The target is the sporulation initiation factor Spo0A C-terminal domain-containing protein from Clostridia.

Target sequence: MNIVDRIYDALKTLGIRRTYKGYYYVADAVYLVMSDASMLLYISKDLYPKVARMHDTSINCVERNIRTIVSSCWQSEYVKNLELMAGIPLYRKPTSGEFIDILSSYLLVKRA

Starting minibinder: SKKLEELIKKHGRFKVRSLVGEAKKLGFSEEKAIEAFEKYAEYQKKAKEPEEIRKAWEKALEEARQ

Backbone model:
């Protein structure tokens, strides 16, 4: 199974569906971070601008729609799957950057 | 601190800051919070379910408090 399909499977496990406007934004953000983890240091300067360019949209649109996805997951029954992916208990809603970090790190470990 | 940075290098910034930060909010010194994280890192290797992850952390905190 290729890396993109694994990203989509992970989003499905978290209850994140293609009908979310940010679905492809967060998928591409995770893909980029899996390819270059340093992008997590510069989310607003590097990661989100690149995702916005890929989708011909604004940085603010990317940020808002990813934030909505994180909030939706946090409020859902699927949050326990997010904790399992993170490998730690989550006592607070993760930031969008932390959410992307959780998914990218999980998928890098599960490569084999 | 030096120990905290070594822990971050070994286990990743997100995990370390999340759990060390939580322990400090519960009243643990930084030294004890680091100790709890180190115990947790070993216990969580056996965790296969979300409940086991929380139990491993709670056990690590309890032991570090001693």
């Amino acid at each position: 199974m290729n890396i993109v399909d694994r990203i989509y499977d992970a989003l499905k496990t978290l209850g994140i569906r293609r009908t979310y406007k940010g679905y492809y934004y967060v998928a591409d953000a995770v893909y980029l971070v899996m390819s270059d983890a340093s992008m997590l240091l510069y989310i607003s300067k590097d990661l989100y601008p690149k995702v916005a360019r890929m989708h011909d949209t604004s940085i603010n649109c990317v940020e808002r729609n990813i934030r909505t996805i994180v909030s939706s997951c946090w409020q859902s029954e699927y949050v326990k799957n997010l904790e399992l992916m993170a490998g730690i208990p989550l006592y607070r809603k993760p930031t969008s950057g932390e959410f992307i970090d959780i998914l990218s790190s999980y998928l890098l470990v599960k490569r084999a | 601190s030096k120990k905290l940075e070594e822990l971050i290098k070994k286990h990743g910034r997100f995990k370390v800051r999340s759990l060390v930060g939580e322990a400090k909010k519960l009243g643990f010194s930084e030294e004890k919070a680091i100790e709890a994280f180190e115990k947790y890192a070993e216990y969580q290797k056996k965790a296969k379910e979300p409940e086991e992850i929380r139990k491993a952390w709670e056990k690590a905190l309890e032991e570090a408090r001693q």

All structures and binding effects here are model predictions, and experiments might show something different.

## Step 1: Y40F

Binder Tyr40, in helix 3, rests against target Ile88 and hydrogen-bonds to the backbone of target Gly87. The Y40F substitution is predicted to enhance affinity for the target. Phe40 gives up the hydrogen bond but keeps Ile88 and adds target Pro89. A wholly nonpolar ring probably suits this hydrophobic stretch of loop better. The variant becomes the incumbent, the best design so far and the base for further swaps.

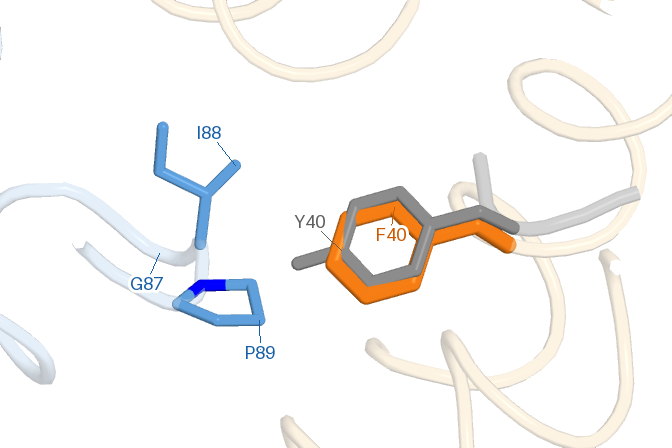
Y40F beside target Gly87, Ile88 and Pro89, with the old side chain gray, the new one orange and target residues blue. Here and below, any dashes link polar atoms that lie close in one sampled model; the text counts only contacts that most of the models share.

## Step 2: E22I+E49Y

Binder Glu22, in helix 2, lies against target Tyr91, while Glu49, in a binder loop, only grazes target Leu84. Given E22I+E49Y, predicted binding to the target drops. Ile22 and Tyr49 reach the same partners as their predecessors, so the contacts do not explain the loss, and neither swap can be singled out. The incumbent stays.

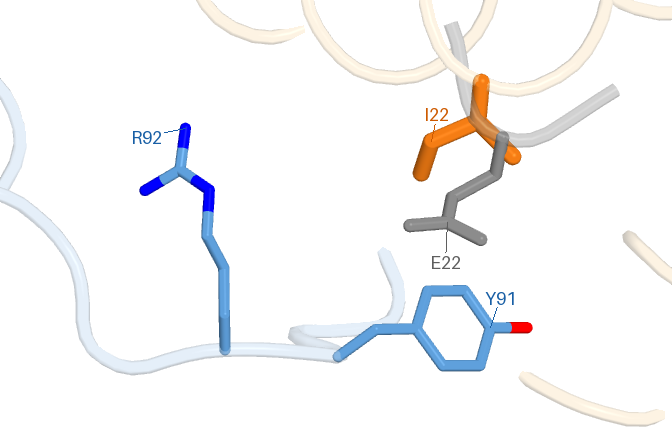
E22I near target Tyr91 and Arg92.

## Step 3: E22R

This swap reverses the charge of binder Glu22, the neighbor of target Tyr91. Taken on its own, E22R appears binding-neutral in the model. Arg22 still leans on Tyr91, which suggests that this contact uses the side chain's aliphatic stem and depends little on the sign of its charge. The incumbent keeps Glu22.

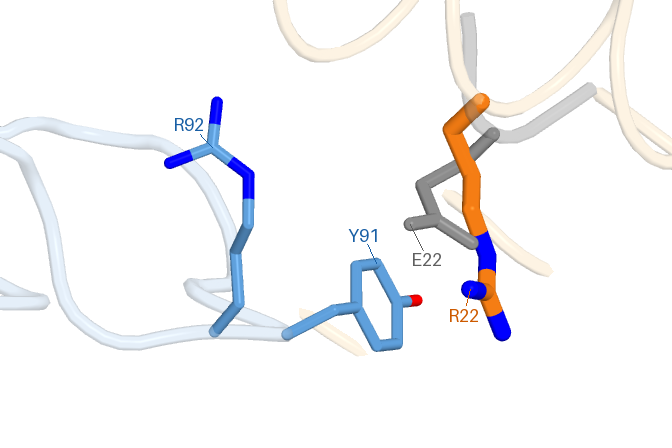
E22R beside target Tyr91 and Arg92.

## Step 4: F14L

Binder Phe14, in helix 2, sits among target Ile88, Leu90, Glu98 and Ile102. The F14L substitution is roughly neutral with respect to predicted affinity. Leu14 holds Glu98 and Ile102 but no longer reaches Ile88 or Leu90. Leucine apparently covers enough of this patch to stand in for the ring, though without a gain, so Phe14 remains.

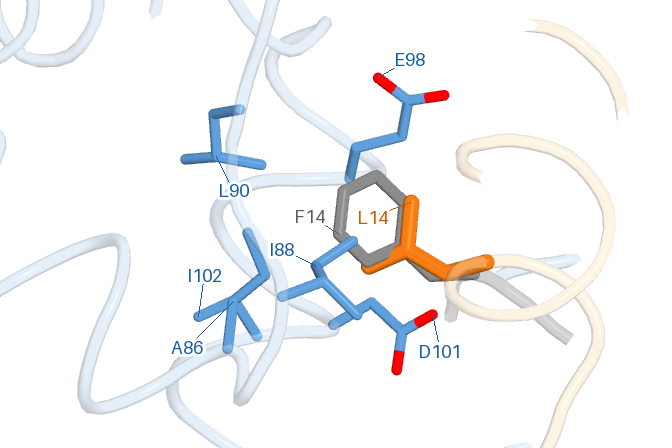
F14L among target Ile88, Leu90, Glu98 and Ile102.

## Step 5: K15R+L19F+E22Y+P50A

In binder helix 2, Lys15 touches target Ile88, Leu19 touches Ile88 and Pro89, and Glu22 touches Tyr91. Binder Pro50, in helix 4, meets target Lys80 and Leu84. With these four swaps, modelled binding drops.

Arg15 hydrogen-bonds to the target's Ala86 backbone and contacts Gly87 and Ile88, while Ala50 shifts to target Glu83. Elsewhere, binder Phe14 gains packing and a backbone hydrogen bond with target Asp101, and binder Trp57 reaches Ile88. However, Phe19 and Tyr22 make no lasting contact with the target, a loss that may outweigh those gains. The set is discarded.

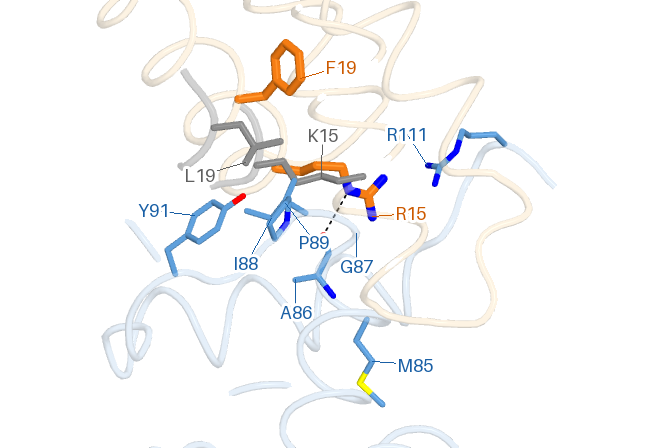
K15R and L19F along the target stretch from Met85 to Tyr91.

## Step 6: F14Q+F40M+I53L+R54M

Binder Phe14 and Phe40 both touch target Ile88. In binder helix 4, Ile53 contacts target Leu84, Gly87 and Ile88, and Arg54 forms a salt bridge with target Glu83 while resting on Pro89. Taken together, the swaps appear to disfavor binding strongly in the model. The binder cannot be placed reliably, leaving no new contacts to read. Losing two rings and a salt bridge at once is a plausible cause. The incumbent stands.

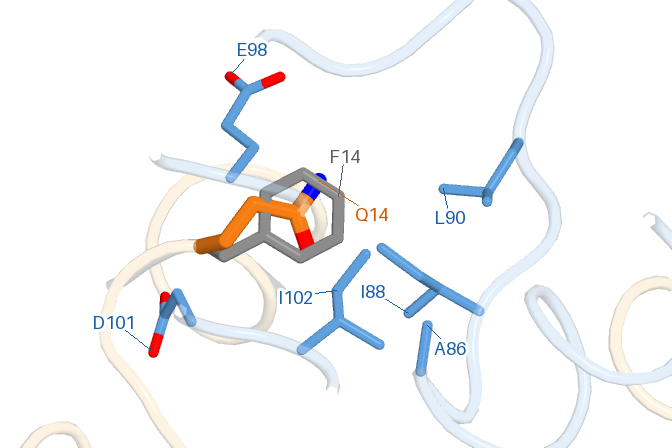
F14Q with target Ile88, Leu90, Glu98 and Ile102.

## Step 7: F14I+L19S+I53T+R54Y

Binder Phe14, Leu19 and Ile53 gather around target Ile88, and binder Arg54 pairs with target Glu83. The combined substitution greatly reduces predicted affinity, and no dependable binding mode emerges. Serine and threonine put small polar groups into a hydrophobic cluster, and tyrosine cannot keep the salt bridge, but the share of each swap is unknown. None is kept.

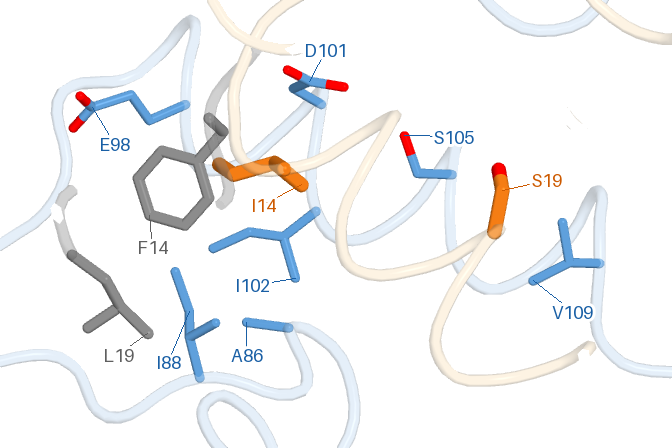
F14I and L19S near target Ile88, Glu98, Asp101 and Ile102.

## Step 8: K15G+E22K

Binder Lys15 lies against target Ile88, and binder Glu22 against target Tyr91. Given K15G+E22K, computed binding drops sharply, and the binder's position becomes uncertain. Since position 22 tolerates a positive charge in step 3, suspicion falls on Gly15, which removes a packing side chain and may loosen helix 2. The pair does not isolate that effect, and the incumbent is unchanged.

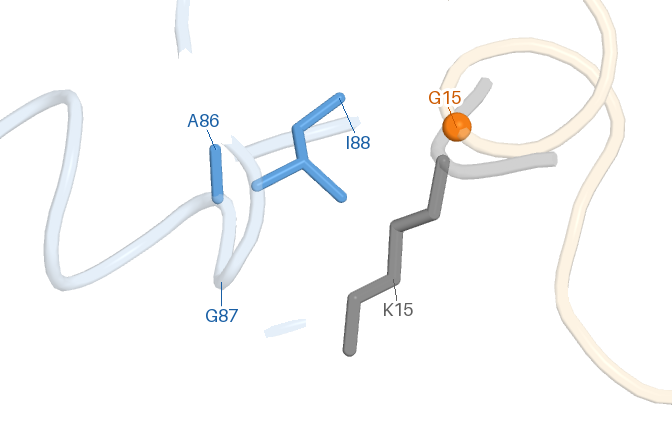
K15G beside target Ala86, Gly87 and Ile88.

## Step 9: K15Y

Here binder Lys15, next to target Ile88, is the only residue to change. Taken on its own, K15Y appears to disfavor predicted binding heavily. There is no trustworthy complex to inspect. Perhaps a rigid ring cannot follow the target loop as a flexible lysine can, or perhaps the positive charge matters. Lys15 stays.

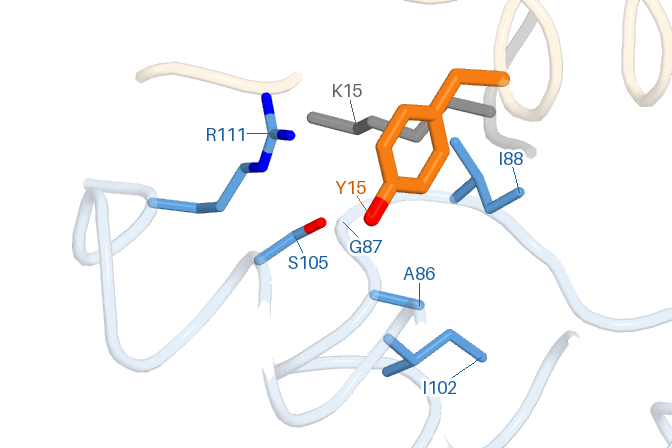
K15Y with target Ala86, Gly87, Ile88 and Ile102.

## Step 10: F14Y+L19Q+F40N+K48I

Binder Phe14, Leu19 and Phe40 all contact target Ile88, the latter two also touching Pro89. Lys48, in a binder loop, just brushes target Leu84. These substitutions greatly reduce modelled affinity and leave the binder without a clear placement. Three of them add polar groups around Ile88, where burial is probably costly, although no single swap can be blamed. The incumbent holds.

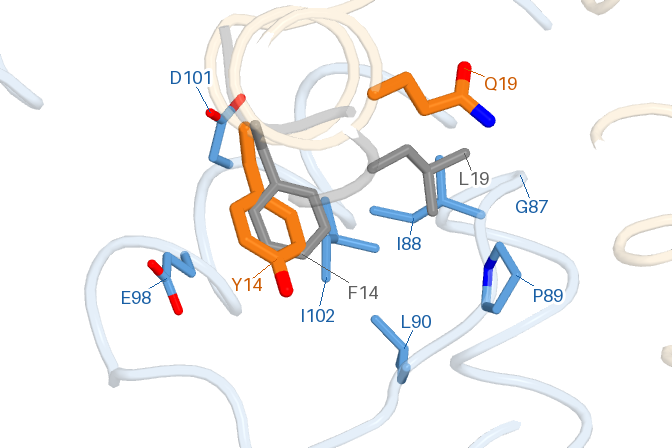
F14Y and L19Q around target Ile88, Pro89, Leu90 and Ile102.

## Step 11: F14I

Binder Phe14 spans Ile88 and Leu90 in the target loop and Glu98 and Ile102 in a target helix. Given F14I alone, predicted binding drops steeply, and the model finds no convincing arrangement of the two chains. Leucine is tolerated here and has the same size as isoleucine, so shape is the likely issue: branching next to the backbone may fit the helix or the patch poorly. This swap could also suffice to explain step 7. Phe14 is retained.

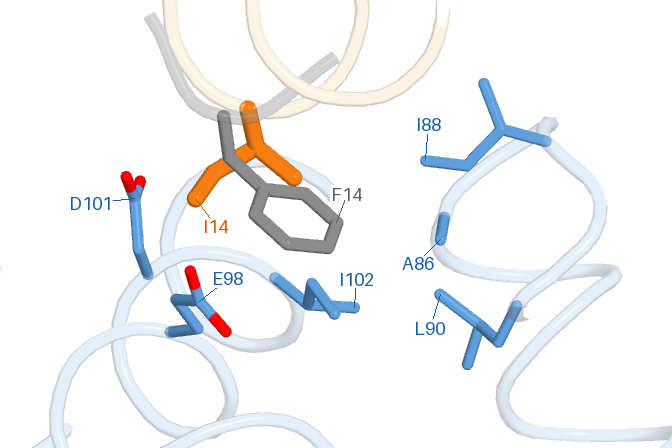
F14I among target Ile88, Leu90, Glu98 and Ile102.

## Step 12: I53L

Binder Ile53, in helix 4, contacts target Leu84, Gly87 and Ile88, where a helix runs into the loop. Taken on its own, I53L appears to favor binding in the model. Leu53 has the same partners, so the contacts alone do not explain the gain. Leucine may fit more snugly, or its greater helix propensity may steady helix 4. I53L joins Y40F in the incumbent.

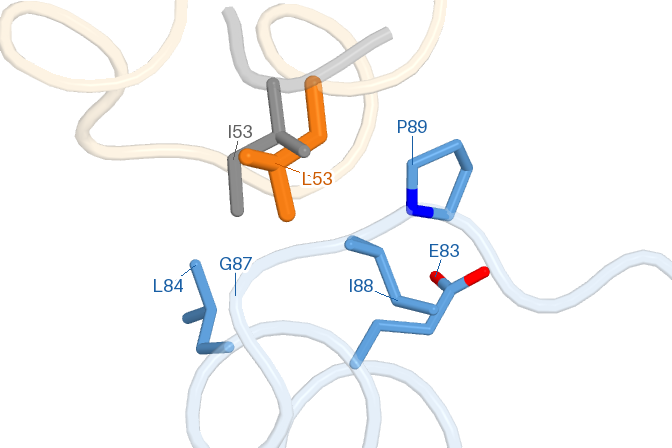
I53L against target Leu84, Gly87 and Ile88.

## Step 13: E49T+P50A

Binder Glu49 skims target Leu84, and binder Pro50, at the start of helix 4, rests on target Lys80 and Leu84. Given E49T+P50A, computed binding rises. Thr49 remains marginal, while Ala50 keeps Lys80 and trades Leu84 for target Glu83. The pair may let this end of the helix settle better against the target. P50A also appears in the losing set of step 5, so it is no guarantee of improvement. Both swaps are carried forward.

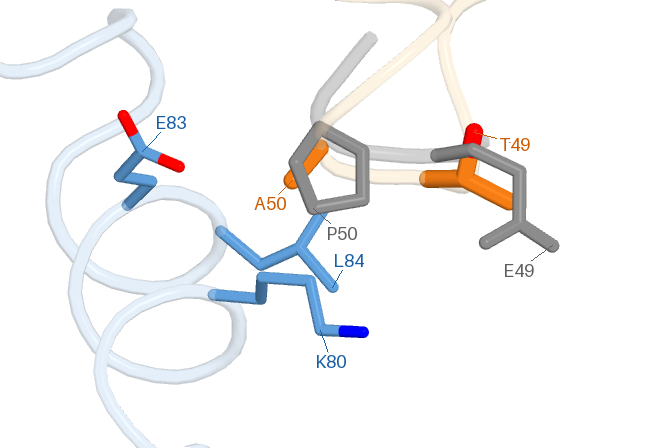
P50A and E49T near target Lys80, Glu83 and Leu84.

## Step 14: F14A+E22K+F40I+L53H

Binder Phe14, Phe40 and Leu53 approach target Ile88 from three helices, and binder Glu22 touches target Tyr91. This set of substitutions severely reduces predicted affinity, with no reliable docked structure. Shrinking both rings and adding a polar histidine probably dismantles the hydrophobic enclosure of Ile88. All four swaps are dropped.

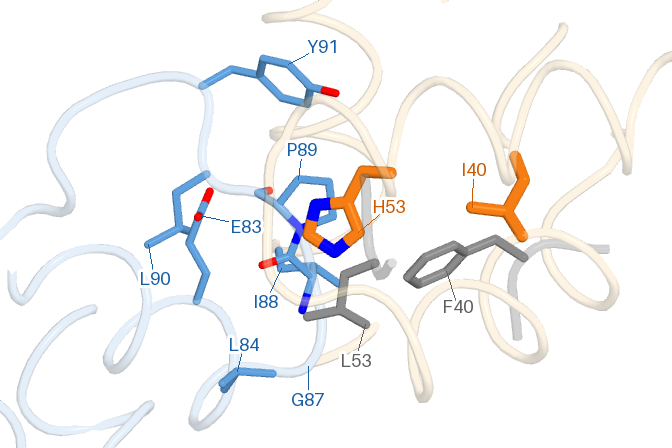
L53H and F40I, laid onto the earlier design's pose, near target Leu84, Gly87, Ile88 and Pro89.

## Step 15: K15R+E22Q+I34L+Q44K

Binder Lys15 contacts target Ile88, and binder Glu22 contacts target Tyr91. In binder helix 3, Ile34 has no consistent target partner and Gln44 only grazes target Gly87. Taken together, the four swaps appear to favor predicted binding.

Arg15 keeps Ile88 and hydrogen-bonds to the backbone of target Ala86. Lys44 settles against Gly87 and hydrogen-bonds to its backbone. Gln22 stays on Tyr91, which binder Arg54 now also packs against, and Leu34 remains out of contact. Long donors reaching the loop's carbonyls are a likely source of the gain, but no swap is isolated, and Arg15 makes the same bond in step 5 without rescuing that variant. All four enter the incumbent.

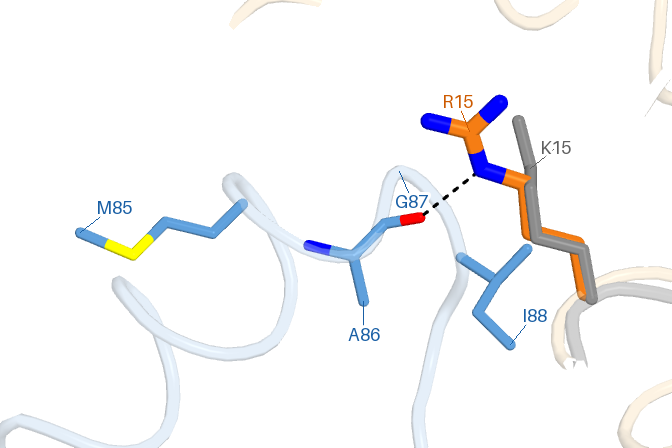
K15R beside target Met85, Ala86, Gly87 and Ile88.

## Step 16: F40I

Binder Phe40 covers target Ile88 and Pro89. The F40I substitution reduces computed affinity for the target. Ile40 loses Ile88 and scarcely reaches Pro89, and a hydrogen bond from binder Arg54 to target Tyr91 also disappears. Hydrophobicity alone seems insufficient here without the ring's reach. Phe40 stays.

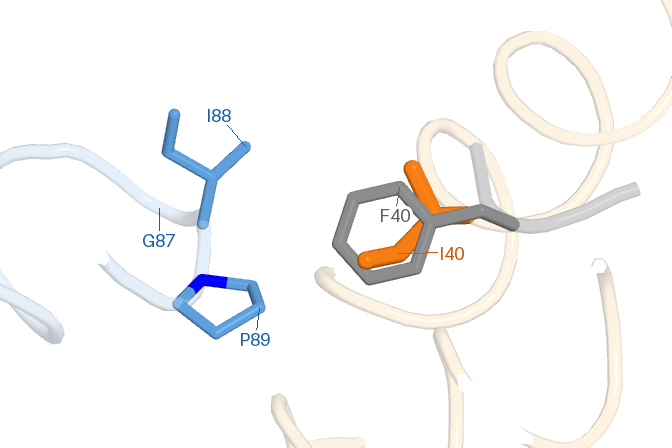
F40I beside target Gly87, Ile88 and Pro89.

## Step 17: L19K+K44S+K48W+E51G

Binder Leu19 lies on target Ile88 and Pro89, and binder Lys44 bonds to the Gly87 backbone. Binder Lys48 and Glu51 lightly touch target Leu84 and Lys80, respectively. With these swaps, predicted binding drops sharply, and the geometry of the complex is unresolved. A charge in the hydrophobic cluster, a shortened donor and a glycine in helix 4 could each contribute. None is adopted.

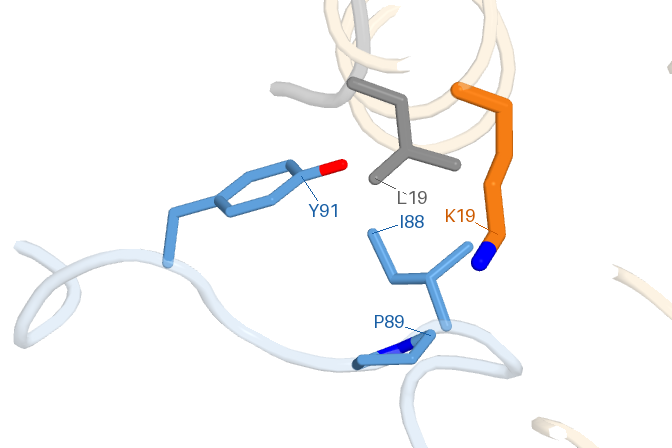
L19K near target Ile88, Pro89 and Tyr91.

## The final design

The best design is the incumbent from step 15, carrying K15R+E22Q+I34L+Y40F+Q44K+E49T+P50A+I53L. It is predicted to bind far better than the starting design, and its interface is modelled with confidence.

Final sequence: SKKLEELIKKHGRFRVRSLVGQAKKLGFSEEKALEAFEKFAEYKKKAKTAEELRKAWEKALEEARQ

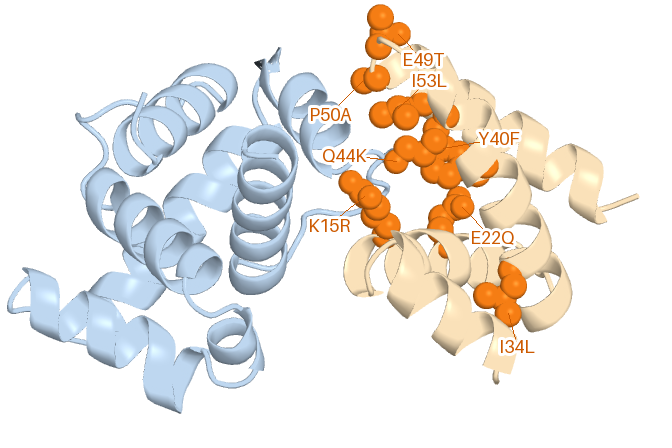
The final complex, with the target pale blue, the binder pale orange and side chains that differ from the start as orange spheres.

## What this target wants

The predictions favor a hydrophobic enclosure around target Ile88 and Pro89, built from binder Phe14, Leu19, Phe40 and Leu53, with Trp57, never varied, spanning Pro89 and Tyr91. Shape matters within it. Position 14 accepts phenylalanine or leucine, position 40 prefers phenylalanine to tyrosine, and position 53 prefers leucine. Isoleucine does worse at all three.

Around this core, the favored design uses long donors, Arg15 and Lys44, to reach the backbone of target Ala86 and Gly87, while binder Arg54 links target Glu83 and Tyr91. Binder position 22 accommodates long polar side chains of either charge or none, and Thr49 with Ala50 is favored as a pair. Most of these edge preferences come from grouped swaps and are less certain.

The predictions argue most directly against isoleucine at binder positions 14 and 40 and tyrosine at 15. Grouped swaps also warn against polar residues in the core, glycine in the contacting helices, aromatics at 19 and 22 together, and giving up the Arg54 salt bridge.